# Teaching an antibody to read a greasy, acidic surface

The target was the PTS system glucose-specific EIIA component from Psittacicella, a phosphate-carrying protein of bacterial sugar uptake. Its binding site posed a mixed problem. Oily residues (Ile38, Val39, Phe40, Ile44, Leu45, Phe89, Phe97) called for hydrophobic cover, while the acids Glu33, Asp34, Asp37 and Asp42 and the histidines His76 and His91 called for polar partners close by.

Target sequence: MGLLKAIFDFFNKPNETTVTVYAPLSGEVLAIEDVSDIVFSDLILGDGIAIKPDLEQKYVVSPVDGTVVQLYQTQHAVMLSTPPGLNIFIHVGFNTFTLRGQCFNSLVALDQKVKLTEALLEVDFNLIAAKNLETVTPIVVSNLNDKFEIVEKLSAGARVEAGITPIYKIKFKR

The binder was an antibody Fv with a heavy and a light chain, each numbered sequentially. At the start, heavy Ser33 and Tyr50 packed on target Ile38, heavy Lys53 paired with Asp34, and light Phe32 and Phe91 covered the oily patch around Leu45.

Starting design: VH: DVQLQESGPSLVKPSQTLSLTCSVTGDSITGKSWSWIRKFPGNRLEYMGYVDKKGSTNYNPSLKSRISITRDTSKNQYYLDLNSVTTEDTATYYCANLGHNYWGQGTLVTVSA VL: DIVLTQSPATLSVTPGNSVSLSCRASQSYFGFVHWYQQKSHESPRLLIKATSQLMSGIPSRFSGSGSGTDFTLSINSVETEDFGMYFCQQFEDFLLTFGGGTKLEIK

In silico complex, binder last:
Amino acid sequence: MGLLKAIFDFFNKPNETTVTVYAPLSGEVLAIEDVSDIVFSDLILGDGIAIKPDLEQKYVVSPVDGTVVQLYQTQHAVMLSTPPGLNIFIHVGFNTFTLRGQCFNSLVALDQKVKLTEALLEVDFNLIAAKNLETVTPIVVSNLNDKFEIVEKLSAGARVEAGITPIYKIKFKR
Amino acid sequence: DVQLQESGPSLVKPSQTLSLTCSVTGDSITGKSWSWIRKFPGNRLEYMGYVDKKGSTNYNPSLKSRISITRDTSKNQYYLDLNSVTTEDTATYYCANLGHNYWGQGTLVTVSA
Amino acid sequence: DIVLTQSPATLSVTPGNSVSLSCRASQSYFGFVHWYQQKSHESPRLLIKATSQLMSGIPSRFSGSGSGTDFTLSINSVETEDFGMYFCQQFEDFLLTFGGGTKLEIK
């Protein structure tokens, strides 16, 4: 009986779980450590990358299939949960809560299921920049634990296309 | 691995400048942001400010006219200067990087005549 | 400015019992706090990052929850090593403010 279980376990090794996170915006990748806001650059909210967006676009799109788990009164950020329960936090610009919702329109509701590329926020990037606020947008995993790691991060300077370019993956850590 | 160590005087007279050094080993200070935090008698914590990887600073407004945080990348050290201290500045002072959860052991500074 | 109010100021508990510590923010923009433990003569120790993310090496009896302005640190079956100070910290503005703390002590 012990031998039969050992043979069964050998042939039924667990598979690795990998989540691919796609660019929610078109633009240029920045290392998260290089952004100007300590909350993100010091990894206080989590690890990931940032995008300096091309200002002509109107939408932040979903980087994953998931569920909206947090929205904000000021509409400048969104948090999604994606299997196996990882939280992806997207924060448009820095200090953009001071706009009190100006430049932003949430297109989704709390608990709404979303598909990759589905529009989440409508954003006026040109107006944010005209108000002398940064448009650099962090995309971080806010609840990463020791069982998972971020891999295959794009390097700073890479160009990305919204909904198309993978920006990093989250992988089960051995 | 990464270690932070505060050093400086344990006793400072009122109206003087409190000056502390944080020595960092096991990592370069140029790639991260570095903070000062203090704990008062009675266990209240106060975030004092930071210097970022570009050398820019941000200070608690309650301290802004009195505080200076600087660094010397060649020595892998960063510094706290707090001017015009009073007995209310008596505290244990910590250097830290909060995002990577690096903390010094803390150093008690007593401000007394 | 964001003020964090922690309650109770002191919580006396018999080991083996469970407790909840409260942190309330005067306002919130994106609703995250960190939780720290500080024992006597030690540096603060980050327990929970971003409201609910348990740090590596922290026992699973610790958990965090909350949103908006109301946050809770829970300790299931308190152990003697858990006694000390607990602080929440906000980072939604440049002040990175700590709460006033809760002292967890043996009953």

Structures and outcomes alike were computed by a model judging predicted interfaces; nothing was measured. Each step was compared with the working design, the best so far.

## Step 1: heavy S33Y, light K49Y, light S56R

Set against the working design, the substitution set S33Y (CDR-H1), K49Y (light framework) and S56R (CDR-L2) was predicted to underperform it by far, so it was dropped. Heavy Ser33 had packed on Ile38, light Lys49 had only grazed the stretch from Leu43 to Gly46, and light Ser56 had touched nothing steadily. The new complex could not be placed reliably, so its contacts cannot explain the loss.

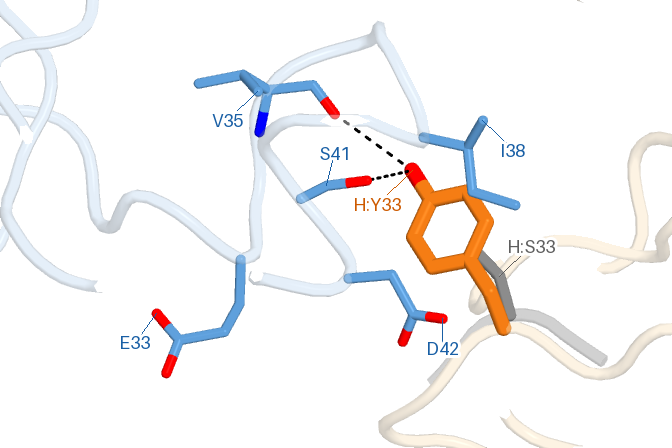
Heavy S33Y, old side chain in gray and new in orange, near target Glu33, Val35, Ile38, Ser41 and Asp42 in blue. Throughout, dashed lines are the polar contacts of just the one model drawn; a bond that most other predictions lack is treated as absent in the text.

## Step 2: light Y29E, light F91P

After Y29E in CDR-L1 and F91P in CDR-L3, the binder was expected to bind tighter, and both changes were kept. Light Tyr29 had packed on Phe97; Glu29 still did, while also reaching Thr74 and forming a salt bridge with Arg100. Light Pro91 kept Leu45 but gave up Val39 and Ile44, as neighboring Leu96 began packing on Ile44. The new charge pair probably helped, though the two changes were not separated.

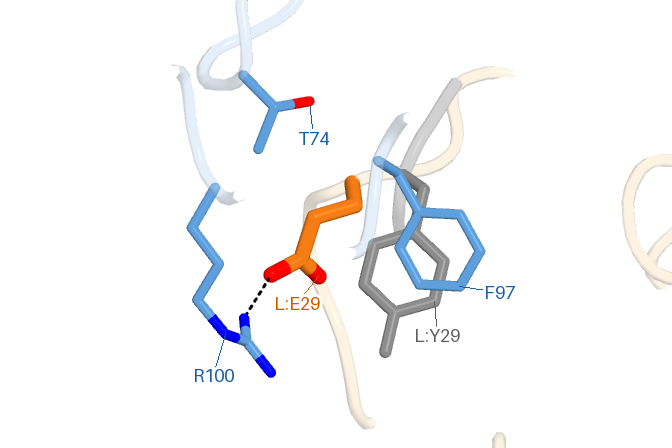
Light Y29E beside target Thr74, Phe97 and Arg100.

## Step 3: heavy K32R, light F30Y

This variant carried K32R in CDR-H1 and F30Y in CDR-L1; its predicted affinity decreased relative to the working design, which stayed as it was. Heavy Lys32 had grazed Asp42, and Arg32 found no steady partner. Light Phe30 had only brushed Tyr72, whereas Tyr30 packed on Tyr72, His76, Phe89 and His91 and hydrogen-bonded to His91. Elsewhere, the backbone hydrogen bond from heavy Ser33 to Asp42 was lost, which may have offset those gains.

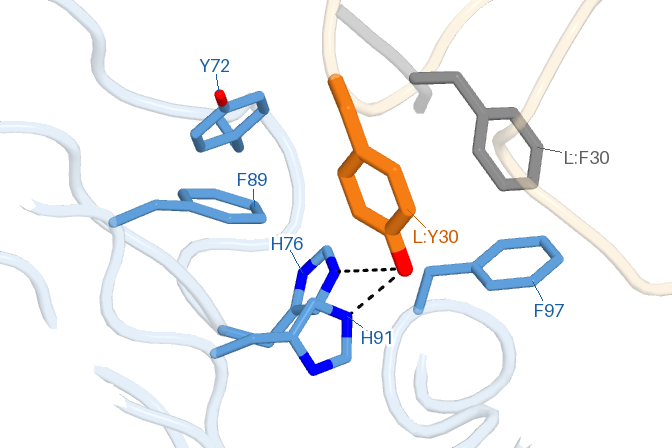
Light F30Y beside target Tyr72, His76, Phe89, His91 and Phe97.

## Step 4: heavy S33H, light F30S

Of the two, the working design and the variant with S33H (CDR-H1) and F30S (CDR-L1), the better predicted binder was the working design, by a wide margin. Heavy Ser33 had packed on Ile38 and bonded to Asp42 through its backbone; light Phe30 had brushed Tyr72. With no trustworthy placement for the variant, the contacts leave the cause open.

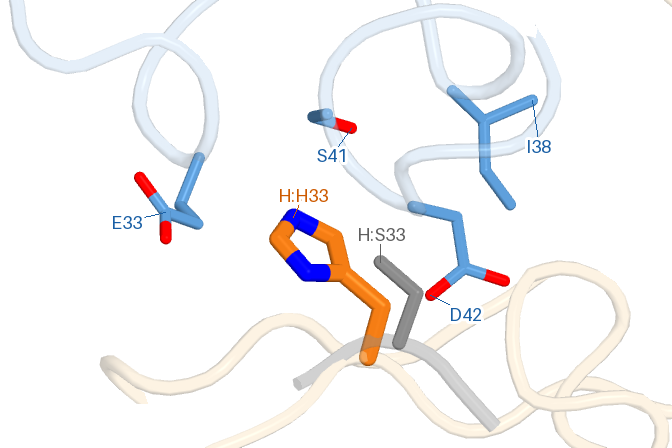
Heavy S33H near target Glu33, Ile38, Ser41 and Asp42.

## Step 5: heavy S33A, light L96I

Together, S33A in CDR-H1 and L96I in CDR-L3 were predicted to weaken binding severely, and they were set aside. Heavy Ala33 still packed on Ile38 but lost the backbone bond to Asp42. Light Leu96 had packed on Ile44; Ile96 merely skimmed Val39 and Ile44. Light Phe30 gained packing on Leu45 and Phe89, evidently too little to compensate. The weaker hydrophobic cover at light 96 may have contributed.

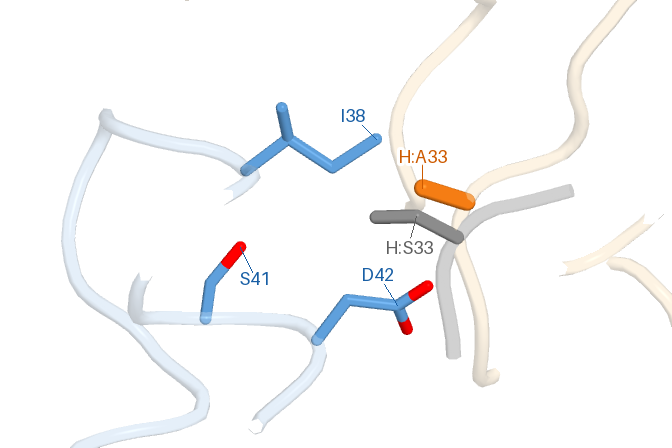
Heavy S33A near target Ile38, Ser41 and Asp42.

## Step 6: light F30Y, light D93R, light L96F

For binding to the target, F30Y (CDR-L1) with D93R and L96F (both CDR-L3) was predicted to be beneficial, and the trio was carried forward. Light Tyr30 hydrogen-bonded to Asp37 and packed on Val39, Phe40, Leu45 and His91. Light Asp93 had only grazed Val39 and Asn95; Arg93 packed on Asp37 and Asn95. Light Phe96 extended its predecessor's hold on Ile44 to Ile38 and Val39. More aromatic surface over oily residues plausibly helped, but the three shares are unknown.

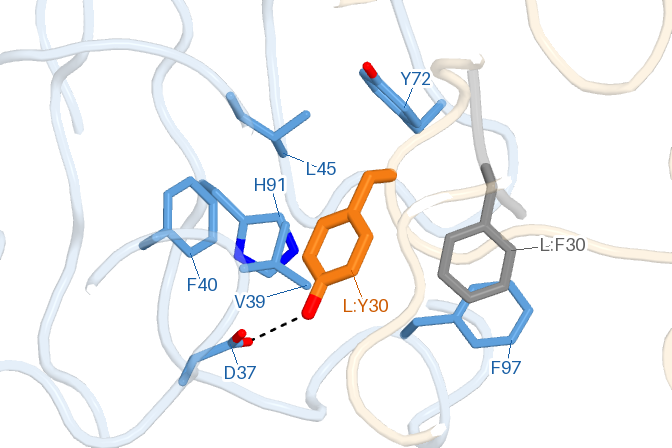
Light F30Y among target Asp37, Val39, Phe40, Leu45, Tyr72, His91 and Phe97.

## Step 7: heavy K32R, light Q53V

With K32R in CDR-H1 and Q53V in CDR-L2, the design was predicted to outperform the working one, and it took its place. Heavy Arg32 again made no steady contact. Light Gln53 had packed on Asn143 and Leu144 and hydrogen-bonded to the backbone of Leu144; Val53 kept only Asn143. Light Arg93 gained a hydrogen bond to Ser36, while heavy Ser33 stopped packing on Ile38. These mixed changes do not clearly explain the gain.

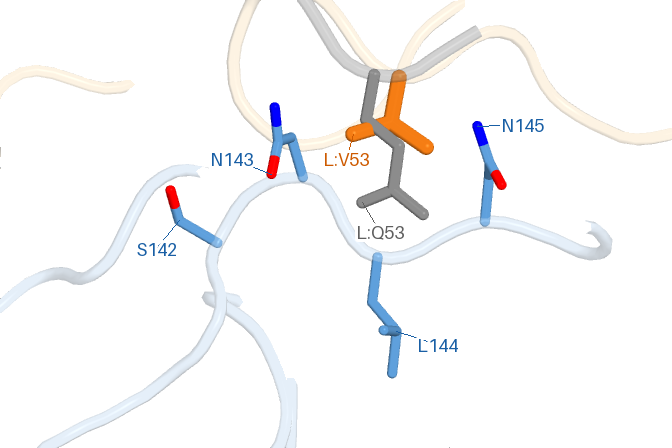
Light Q53V near target Ser142, Asn143, Leu144 and Asn145.

## Step 8: heavy K53Y, light F96V

After K53Y in CDR-H2 and F96V in CDR-L3, the binder was expected to bind far more loosely, so neither was kept. Heavy Lys53 had made a salt bridge with Asp42 and a hydrogen bond to the backbone of Glu33; Tyr53 managed only one to the backbone of Asp34. Light Phe96 had covered Ile38, Val39 and Ile44, and Val96 held nothing steadily. Losing a positive charge beside acids likely hurt, as part of the pair.

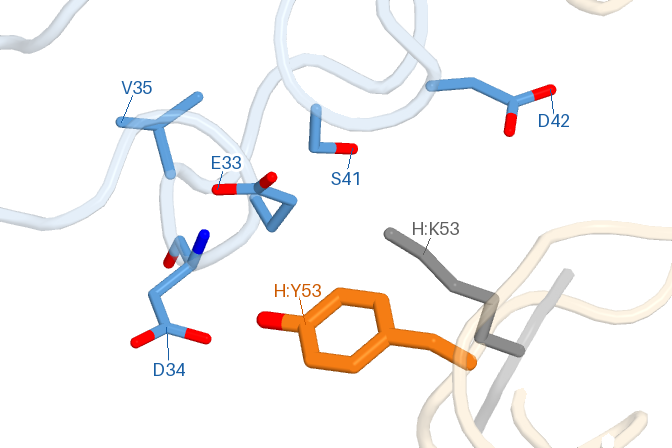
Heavy K53Y near target Glu33, Asp34, Val35, Ser41 and Asp42.

## Step 9: heavy S33Y, light Q27W, light F32T

In this variant, S33Y (CDR-H1) joined Q27W and F32T (both CDR-L1); predicted affinity decreased greatly, and the working design stood. Heavy Ser33 had hydrogen-bonded to Asp42; Tyr33 instead packed on Ile38 and bonded to Ser41. Light Trp27 gained Thr74 and Phe97, which Gln27 had at most grazed. Light Phe32, however, had packed on Leu45, Met79, Phe89 and Ser142, and Thr32 kept only Leu45. That smaller side chain probably left oily surface uncovered.

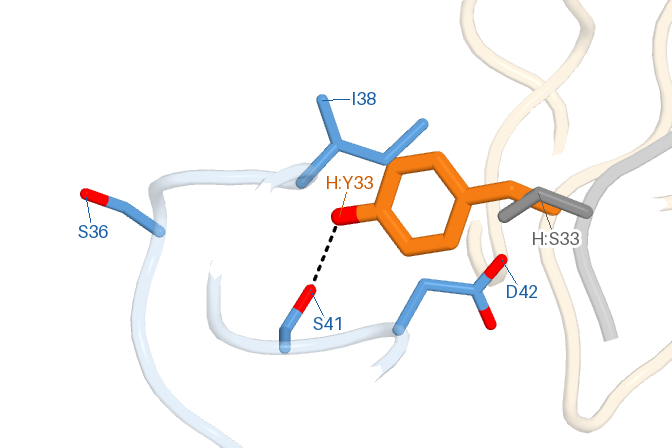
Heavy S33Y near target Ser36, Ile38, Ser41 and Asp42.

## Step 10: light Y30A, light P91Q

Between the working design and the variant with Y30A (CDR-L1) and P91Q (CDR-L3), the working design was the better predicted binder. Light Tyr30 had bonded to Asp37 and packed on Val39, Phe40, Leu45 and His91, but Ala30 only brushed Tyr72. Light Pro91 had packed on Val39 and Ile44; Gln91 packed on Val39 and Leu45. The whole pose shifted as well. Loss of the aromatic ring at light 30 is a reasonable suspect.

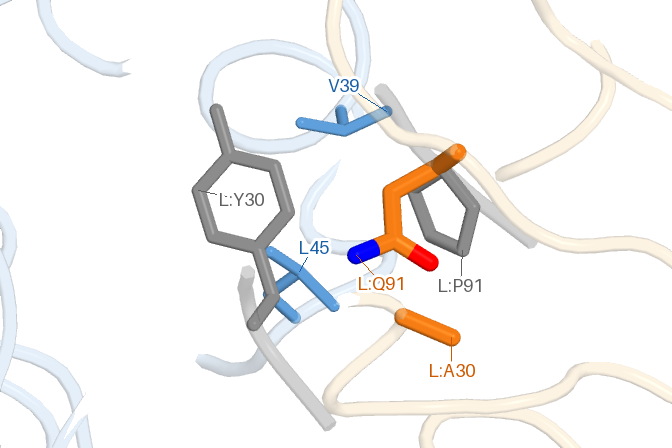
Light Y30A and P91Q near target Val39 and Leu45, with the old binder laid onto the new pose.

## Step 11: heavy K53H, light K49R

K53H in CDR-H2 and K49R in the light framework were predicted to leave binding about unchanged, and the working design was retained. Heavy His53 merely skirted Glu33, Ser41 and Asp42, without the salt bridge Lys53 had made to Asp42. Light Lys49 had grazed Leu43 and Ile44, while Arg49 hydrogen-bonded to the backbones of Ser142 and Leu144. The gain on one side may have balanced the loss on the other.

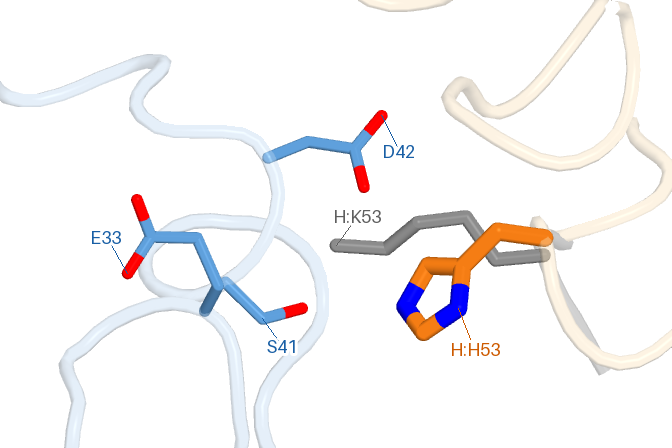
Heavy K53H near target Glu33, Ser41 and Asp42.

## Step 12: heavy L98R, heavy G99R, light S56G

For target binding, L98R and G99R (both CDR-H3) with S56G (CDR-L2) were predicted to be harmful, and they were discarded. Heavy Leu98 had packed on Ile38, Asp42 and Ile44; Arg98 lost Ile38 but formed a salt bridge with Asp42. Heavy Arg99 bonded to the backbone of Asp42, where Gly99 had grazed Ile44. Light Gly56 lost a faint touch on Asp146, and light Arg93 lost its bond to Ser36. The new polar contacts evidently did not pay for the set as a whole.

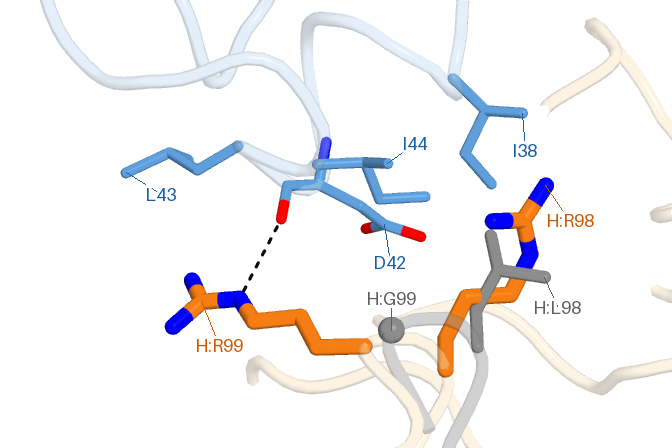
Heavy L98R and G99R near target Ile38, Asp42, Leu43 and Ile44.

## Step 13: heavy S33A, heavy L98F

Measured against the working design, S33A (CDR-H1) with L98F (CDR-H3) was predicted to match it, so nothing was carried forward. Heavy Ala33 lost the hydrogen bond to Asp42 and only skimmed Ile38 and Asp42. Heavy Phe98 packed on Ile38, Asp42 and Ile44, just as Leu98 had. Swapping one hydrophobic side chain for another probably changed little there.

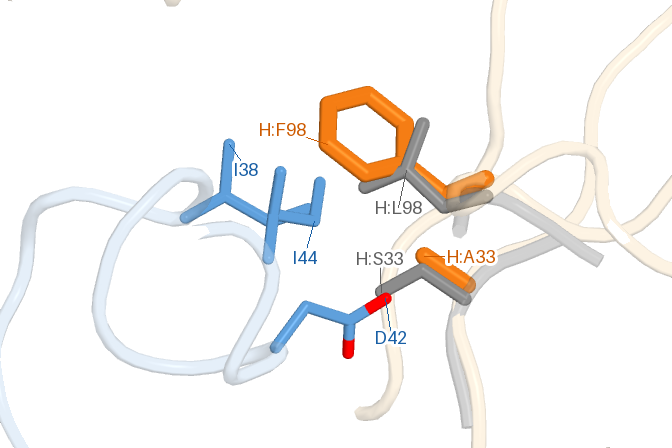
Heavy S33A and L98F near target Ile38, Asp42 and Ile44.

## Step 14: heavy S33Y, light S56I

After S33Y in CDR-H1 and S56I in CDR-L2, the binder was expected to bind more loosely, and the working design held. Heavy Tyr33 exchanged the hydrogen bond to Asp42 for packing on Ile38 and Asp42. Light Ile56 packed on Asp146, which Ser56 had barely reached. An oily side chain against an acid is a poor match, though the added contacts do not themselves account for the loss.

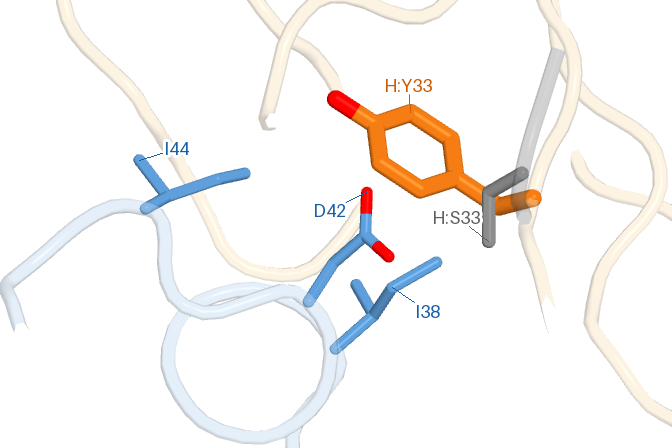
Heavy S33Y near target Ile38, Asp42 and Ile44.

## Step 15: heavy Y50F, light E29F, light F32M

This variant combined Y50F (CDR-H2) with E29F and F32M (both CDR-L1); its predicted affinity was greatly decreased, and it was rejected. Heavy Phe50 packed on Ile38 as Tyr50 had. Light Phe29 kept Phe97 but lost Glu29's backbone hydrogen bond to His76, along with its uneasy closeness to Asp37. Light Met32 kept Met79 and Phe89 but lost Leu45 and Ser142. The reduced cover at light 32 may have mattered.

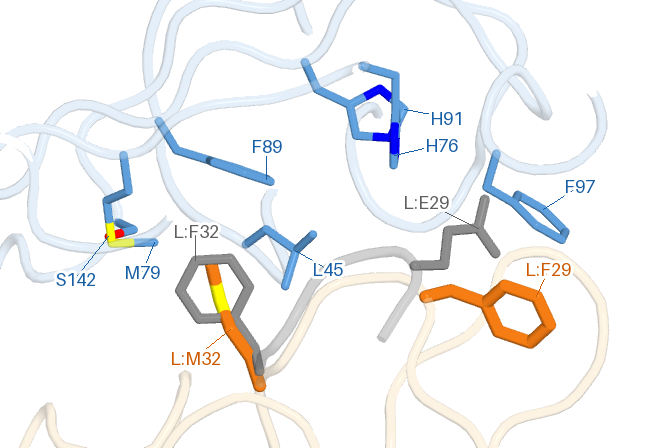
Light E29F and F32M near target Leu45, His76, Met79, Phe89, His91, Phe97 and Ser142.

## Step 16: heavy K53Y, light E29Y, light V53A

Of the working design and the variant with K53Y (CDR-H2), E29Y (CDR-L1) and V53A (CDR-L2), the working design was by far the better predicted binder. Heavy Tyr53 only grazed Asp34 and Val35, giving up Lys53's salt bridge with Asp42. Light Tyr29 kept Phe97 but not the backbone bond to His76, and light Ala53 still packed on Asn143. The missing positive charge probably contributed.

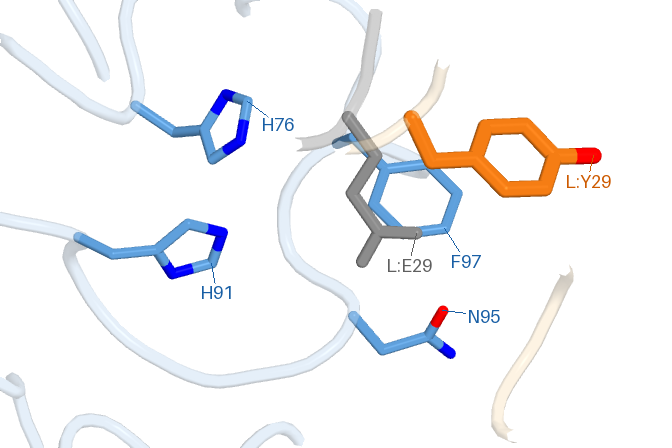
Light E29Y near target His76, His91, Asn95 and Phe97.

## Step 17: heavy L98A, heavy N101E

L98A and N101E, both in CDR-H3, were predicted to strengthen binding, and both were kept. Heavy Leu98 had packed on Ile38, Asp42 and Ile44, which Ala98 barely met; heavy residue 101 had no steady contact before or after. Light Glu29 no longer crowded Asp37, and light Arg93 lost its bond to Ser36. Less repulsion between those acids may have helped, but the contacts leave most of the gain unexplained.

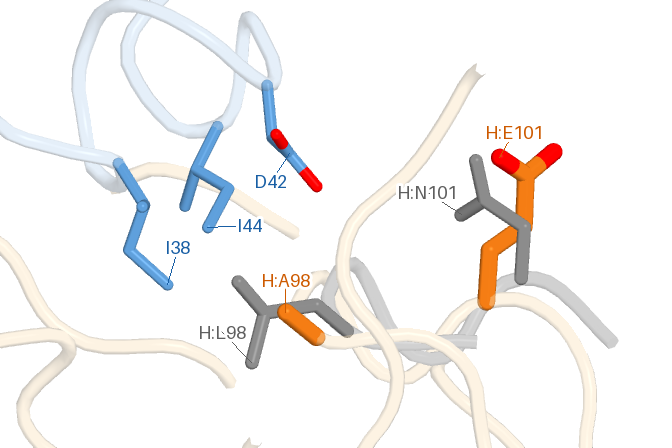
Heavy L98A and N101E near target Ile38, Asp42 and Ile44.

## The design at the end

The design from step 17 was the best overall, predicted to bind far better than the start.

Final design: VH: DVQLQESGPSLVKPSQTLSLTCSVTGDSITGRSWSWIRKFPGNRLEYMGYVDKKGSTNYNPSLKSRISITRDTSKNQYYLDLNSVTTEDTATYYCANAGHEYWGQGTLVTVSA VL: DIVLTQSPATLSVTPGNSVSLSCRASQSEYGFVHWYQQKSHESPRLLIKATSVLMSGIPSRFSGSGSGTDFTLSINSVETEDFGMYFCQQPERFLFTFGGGTKLEIK

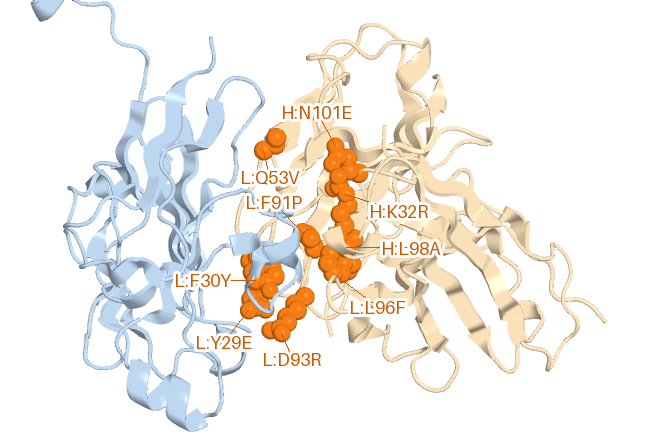
The whole final complex, target pale blue and binder pale orange, with side chains that differ from the start as orange spheres.

## What this target wants from a binder

No change was ever tested alone, so these lessons are what the predictions favor, not proven rules.

They favor aromatic cover from the light chain. Phe32 served Leu45, Met79 and Phe89, and sets replacing it with Thr or Met fared far worse. At light 96, Phe arrived in a winning set, while Ile and Val appeared in badly losing ones. Tyr at light 30 joined both a losing and a winning set, but its later replacement by Ala accompanied a loss.

Near the acids, they favor a positive charge. Heavy Lys53 met Asp42, and Tyr there twice accompanied severe losses, although His came out even alongside light K49R. Light Arg93, near Asp37, entered with a winning set. Light Glu29 is the exception among these acids: it came in with a gain, and both sets replacing it with an aromatic fell far behind.

Heavy 33 seems to want a small residue. Every set with Tyr or His there lost, while Ala lost badly once and broke even once. At heavy 98, Ala came with a gain, Phe with no change and Arg with a loss, so added bulk or charge there earned no support.

Avoid, then, bulk at heavy 33, shrinking the light-chain hydrophobic side chains at 32 and 96, and trading away heavy Lys53 without compensation. Above all, do not judge a change by new contacts alone: several sets gained them and were still predicted to bind worse.